Design review of a minibinder against a cyanobacterial PepSY domain-containing protein

Target sequence: MVTLVVCLVCVHSAPAHAQTTLSSDSRVQLKGIGPVRVGMTVNEAKQAAGVPLVRVENAYGEEGDACYSLSAQGVPGLGFMVTDGRIARVEVGRESSIKTLSGAGIGSTEAQIQQLYPGQIVSTPHEYFDGGKYLTFIPKDEADKTFRVIFETDKGRVIEYRAGKLPEVQYIEGCA

Starting binder, 76 residues: GKLSERLKKLARKVLAIEDDEERVEKIKILSKQSMPSAAIVALFKEASPEDRERLKRLVEKVFEKDFVERVLKGIQ

In silico complex, binder last:
């Protein structure tokens, strides 16, 4: 029997029940990964992550602060795009074993992505290399419509993916 | 492609690095800032013809050779 009175634990501990440490076992969601959420300030994200979030070097001046990348120290292939001081997107690169909640990840085939997200994947040719694609997950719920998951493929398999808010999730050159 | 001027400037700074090991590390950094394929395109479009073979060897230390070749094919 569920103790609804102990559901006070659920009410006052919901924010505290977020995963307390990012790891390769963390799962990507439309709006974040583990304890780190799109929209957090960098300081909030650093405190939530449980691992150091380290700014990727930018030697080229003040406008680099408007958009830059964070790398999750000790979590291979996990990073974040920061715009205007806030987390805009989660980035999962080639070295990562991190999966989405649905089990998509590096190495998933294009067919597997289509099967995991039936009717919600838009496929377009990759801008920069022959035979690659962007597979874009478009949510159905109105509350989620400004967010995407975008998988980049090569040879029919996912090589990188990201989740986050429009427009930043669509930036195919990252912060450049 | 439609590379941004900022990415072109970053690529030129990486290409100015003489030491191979340092250049490889900056290629990795550039690819985290700009996305791997865009970084590769910018580096090869900004490189002098004389530097392209050396650049290819260094980029192939960061990325799979087959992937690099497919990106280069897309540059035309």

The site lay across the target's strands and neighboring loops. It offered aromatic side chains at Y60, Y128 and F129, charged ones including R94, D154 and K155, and the C-terminal tail from I172 to A176. The starting binder met the tail with its N-terminal region and residues 33 to 38, and reached Y128 and F129 with helices 3 and 5. All structures and binding changes described here were computed, with none measured in the lab.

Variant 1. L3V+I29T+Q33Y+S37P was made on the starting binder. L3, in the N-terminal loop, grazed target Y128 and E173. In helix 2, I29 grazed target V56 and E57, and Q33 hydrogen-bonded to the backbones of target E57 and C175. S37, in helix 3, lay against target Y128 and F129. Predicted binding was greatly improved, and this became the running best. Y33 gave up the E57 bond, kept the backbone bond to C175, and packed against C175 and A176. P37 added target H126 to its neighbors, while V3 and T29 stayed peripheral. A ring covering the tail and a less polar residue against the aromatic loop may both have helped, but neither was tested alone.

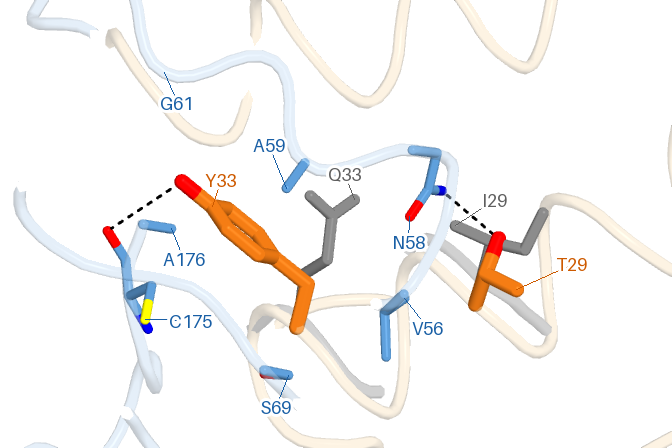
Q33Y and I29T near target V56, N58, C175 and A176, with old side chains gray, new ones orange and target residues blue. The close-ups each come from a single predicted structure, whose polar contacts are dashed; the text follows the consensus of the predictions, so the two can differ.

Variant 2. Y33I+A38N replaced the tyrosine on the target's tail and a helix 3 alanine that sat against target Y128 and E173. The model indicated severely impaired binding, and the pair was dropped. I33 moved toward target V56, E57 and Y60, losing the backbone bond to C175. N38 bonded to the backbone of target I172, but binder S4 lost its bond to target E173 as nearby contacts rearranged. Either losing the ring or crowding position 38 could have disturbed the hold on the tail.

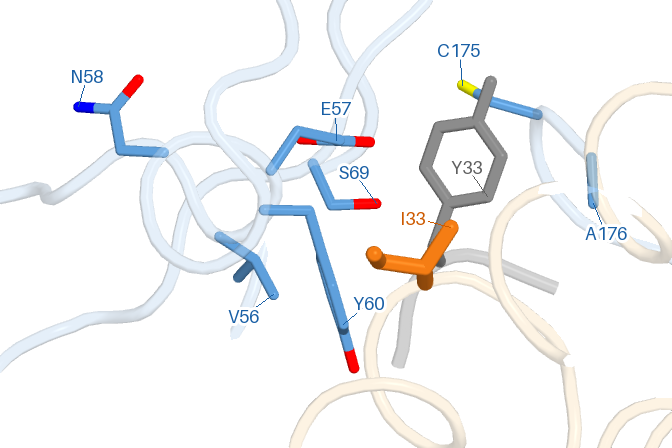
Y33I with target V56, E57, Y60, C175 and A176.

Variant 3. K32A+S34A changed helix 2, where K32 bonded through its backbone to target S69 and S34 lightly brushed the tail. The variant showed better predicted binding and became the running best. A32 kept the S69 bond and packed against target V56, while A34 remained a marginal contact. Alanine favors helices and costs little to bury, which may explain the gain, although a few packing contacts were lost at binder positions 35 to 37.

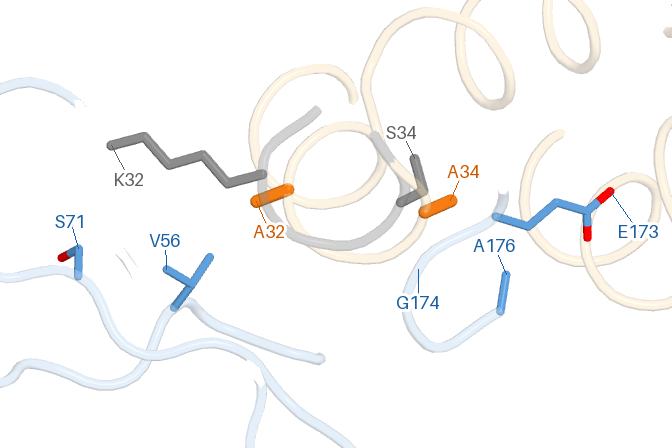
S34A and K32A with target V56, E173, G174 and A176.

Variant 4. L7I+K9R+A34N+V41S touched three helices. In helix 1, L7 rested on target E173 and A176, and K9 grazed target E62. A34 bordered the tail, and V41 in helix 3 met target Y128. The variant was predicted to associate far less readily than the running best and was discarded. It had no reliable bound arrangement from which to read contacts. Polar residues beside the tail and Y128 may have been costly, but no single substitution could be blamed.

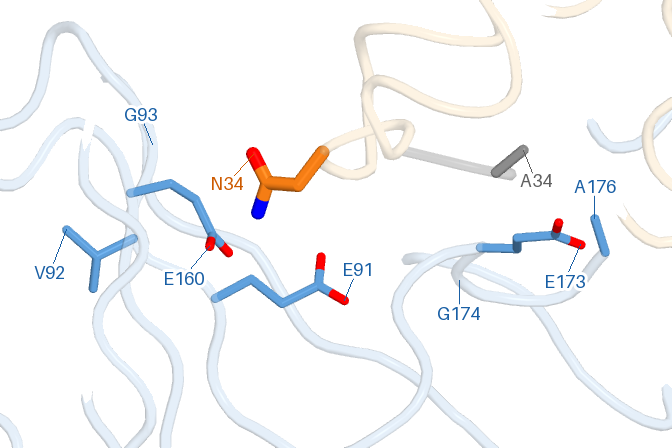
A34N, laid onto the earlier design's pose, near target E160, E173, G174 and A176.

Variant 5. V3Y+L30V+F63N+R70K altered the peripheral V3, L30 in helix 2 against target Y60, and the loop residue F63 against target R94. R70, in helix 5, formed a salt bridge with target D154 but also lay near the positive K155. Predicted binding was badly impaired, so the running best stood. The model could not place this binder with confidence. Reduced nonpolar surface at positions 30 and 63 was one possible cause among several.

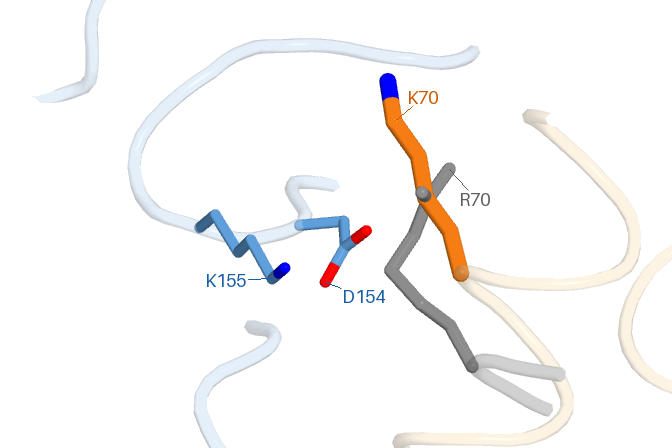
R70K beside target D154 and K155.

Variant 6. R6K+Y33I+A34I+M35F centered on the target's tail. R6 in helix 1 and Y33 both bonded to the C175 backbone and touched A176. A34 lay alongside, and M35, in the loop after helix 2, rested on target I172 and G174. The model gave much weaker binding, and the set was rejected. No dependable pose emerged. Removing the tyrosine while enlarging its neighbors may have spoiled the fit around the tail.

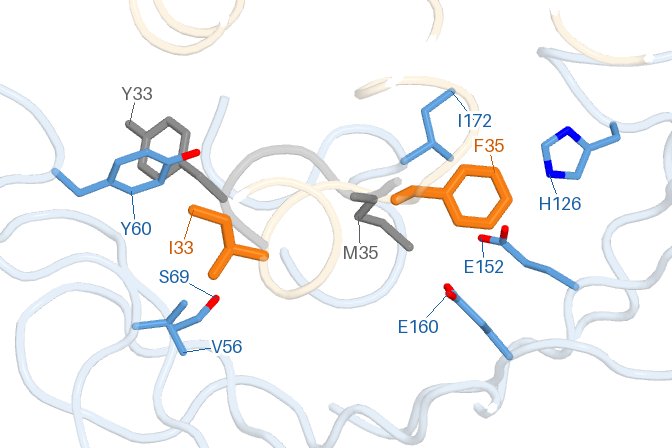
Y33I and M35F with target V56, Y60, E160 and I172.

Variant 7. Y33V+M35N replaced Y33, which covered target N58, C175 and A176, and M35, which covered target I172 and G174. The variant showed poorer predicted binding and was not kept. V33 preserved the backbone-to-backbone bond with C175 but lost the A176 packing and the additional hydrogen bond to C175. N35 gained a hydrogen bond to target E152 and left G174. The new polar contact apparently did not repay the lost coverage of the tail.

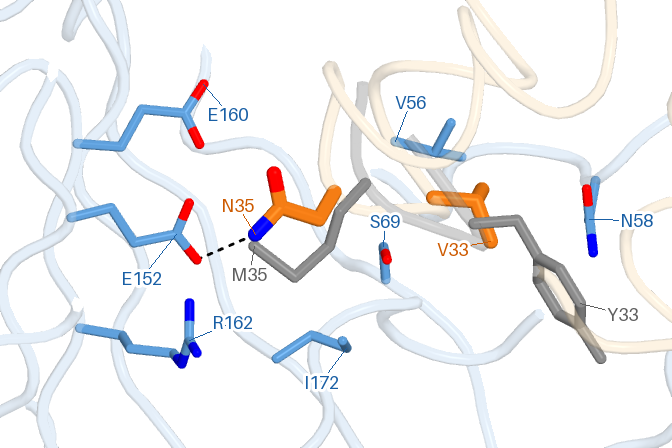
Y33V and M35N with target N58, E152, R162 and I172.

Variant 8. R70S removed the helix 5 arginine that paired with target D154 while sitting close to target K155. The variant was predicted to associate more readily and became the running best. S70 hydrogen-bonded to D154 and packed against target F129. A short, neutral side chain could evidently engage the aspartate without bringing positive charge to the neighboring lysine, which probably outweighed the lost salt bridge.

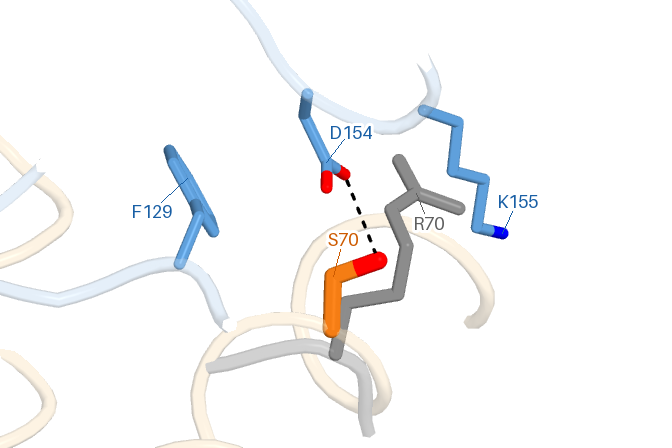
R70S with target F129, D154 and K155.

Variant 9. V3L+T29I+Y33Q+S70R restored four starting residues. V3 and T29 had only skimmed the target, Y33 had packed against target Y60 and the tail, and S70 had met target F129 and D154. Computed binding fell sharply, and the reversions were not adopted. The complex had no trustworthy pose. The loss was consistent with a preference for Y33 and S70, and suggested that A32, A34 and P37 could not sustain the interface without the reverted group.

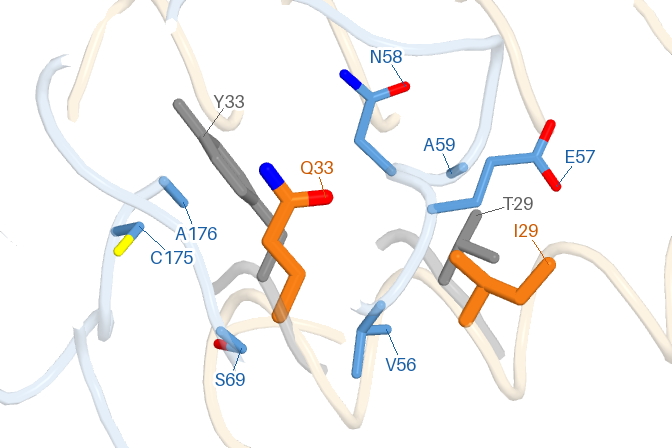
Y33Q and T29I with target V56, E57, C175 and A176.

Variant 10. R6Y replaced the helix 1 arginine that bonded to the backbone of target C175 and leaned on A176. The model indicated essentially unaltered binding, and R6 was retained. Y6 kept the A176 contact without the hydrogen bond, while binder K26 formed a salt bridge with target E57. The arginine's bond therefore seemed dispensable, or was offset by such small adjustments.

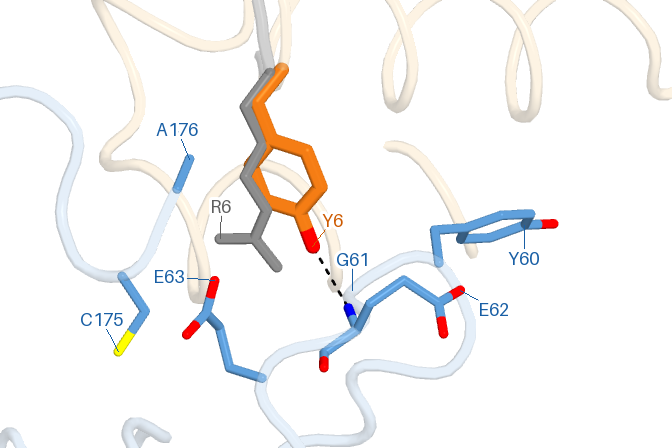
R6Y with target Y60, E62, C175 and A176.

Variant 11. K9E+Y33I+M35Y+F67E changed K9, now salt-bridged to target E62, along with Y33 on the tail and M35 against target R162, I172 and G174. F67, in helix 5, lay against target R94 and F129. The variant showed far poorer predicted binding and was dropped. E9 made no lasting contact, I33 bonded to the tail's backbone, and Y35 hydrogen-bonded to target E152, E160 and E173. E67 paired with R94 but approached the like-charged E160. Binder L7, A32 and F63 lost their contacts with target E173, S69 and R94, respectively. Burying polar groups and shifting established contacts may have cost more than the new bonds returned.

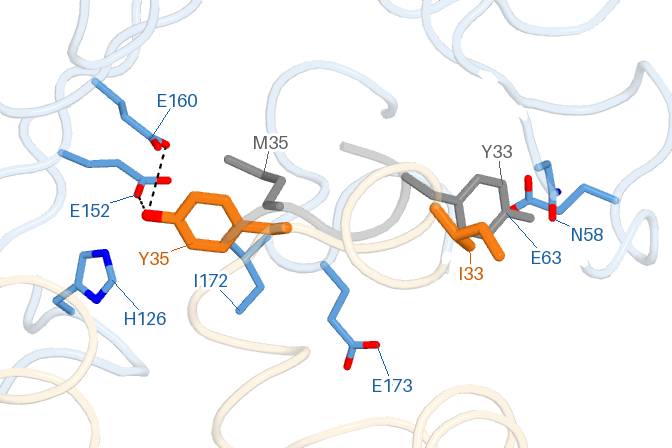
M35Y and Y33I with target N58, E152, E160, I172 and E173.

Variant 12. V71Y enlarged a helix 5 valine that touched target F129. The variant was predicted to associate much less readily, so V71 stayed. Y71 still touched F129, but binder F67 lost that contact and met target I159 instead. The larger ring probably displaced F67 from a space that had suited valine.

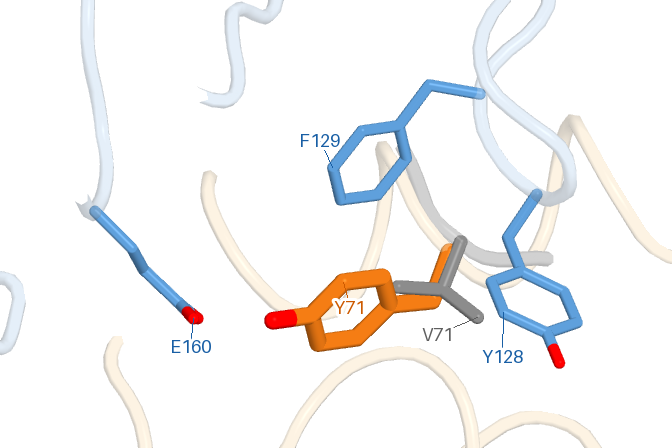
V71Y with target Y128, F129 and E160.

Variant 13. F67Y added a hydroxyl to the ring lying against target R94 and F129. Predicted binding was about the same, and F67 was kept. Y67 preserved both contacts, suggesting that the ring did the useful work and the hydroxyl was merely tolerated.

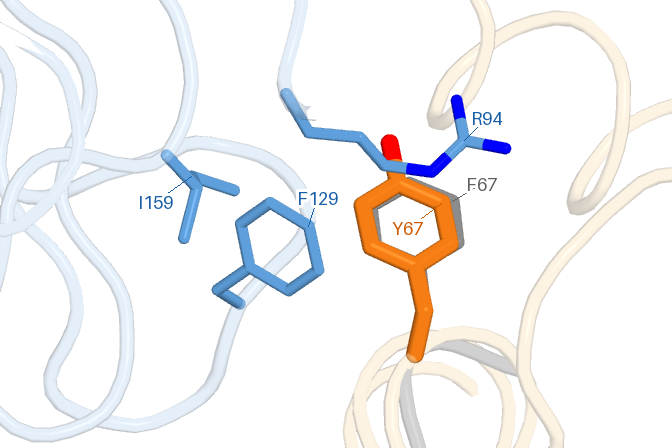
F67Y with target R94, F129 and I159.

Variant 14. K9Y removed the helix 1 lysine paired with target E62. The model showed no appreciable change in binding, and the running best stood. Y9 found no stable partner, so this salt bridge, probably exposed to water, appeared to contribute little.

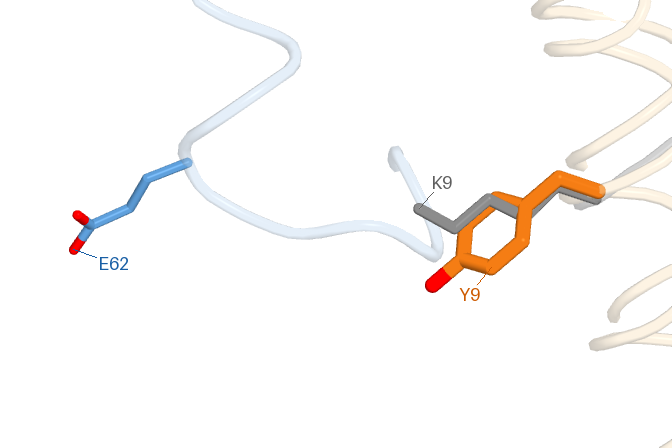
K9Y near target E62.

Variant 15. R6K+L7Q+L30Q+V41A changed R6 and L7 on the target's tail, L30 at the edge of target Y60, and V41 against target Y128. The variant showed much poorer predicted binding and was rejected. K6 kept the C175 bond and A41 still reached Y128, but Q7 lost target E173 and Q30 had no persistent contact. Since position 6 had tolerated tyrosine, the other substitutions were likelier causes, perhaps by weakening nonpolar packing at the interface or within the binder.

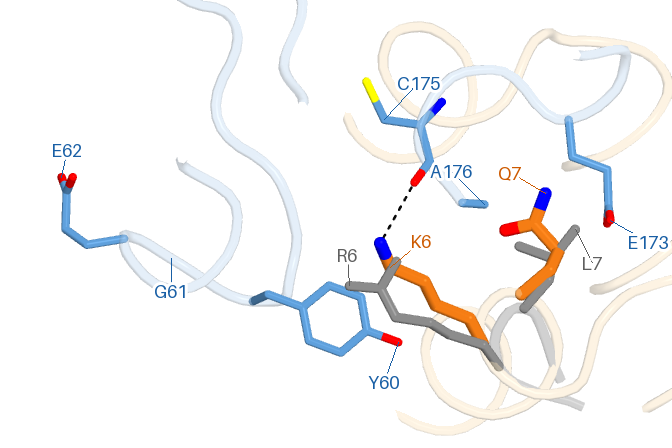
R6K and L7Q with target Y60, E173, C175 and A176.

The best design overall was variant 8, carrying L3V+I29T+K32A+Q33Y+S34A+S37P+R70S. It had a confidently modelled interface and was predicted to bind far better than the start.

Final sequence: GKVSERLKKLARKVLAIEDDEERVEKIKTLSAYAMPPAAIVALFKEASPEDRERLKRLVEKVFEKDFVESVLKGIQ

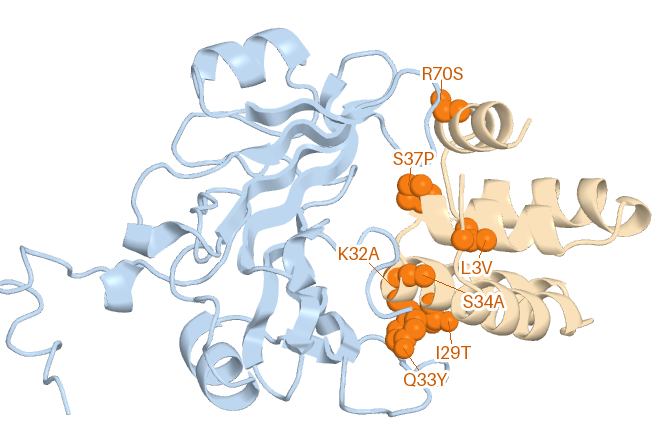
The final complex, with the target pale blue, the binder pale orange and side chains that differ from the start as orange spheres.

The predictions favored a binder that covered the target's tail while packing against its Y128 and F129 loop. At the tail, they favored tyrosine at binder position 33 with a backbone bond to target C175, alanines at 32 and 34, and nonpolar L7 and M35. Every variant lacking Y33 fared worse than its running best, though these preferences all came from combined substitutions. The aromatic loop was served by compact nonpolar residues at binder positions 37, 38 and 41. Single substitutions gave firmer guidance for helix 5: phenylalanine or tyrosine at 67, valine rather than a large ring at 71, and neutral serine at 70 beside target D154 and K155. Binder positions 6 and 9 each tolerated losing their charge. The predictions argued against bulk at 71, arginine beside target K155, and trading nonpolar packing for extra hydrogen bonds or salt bridges.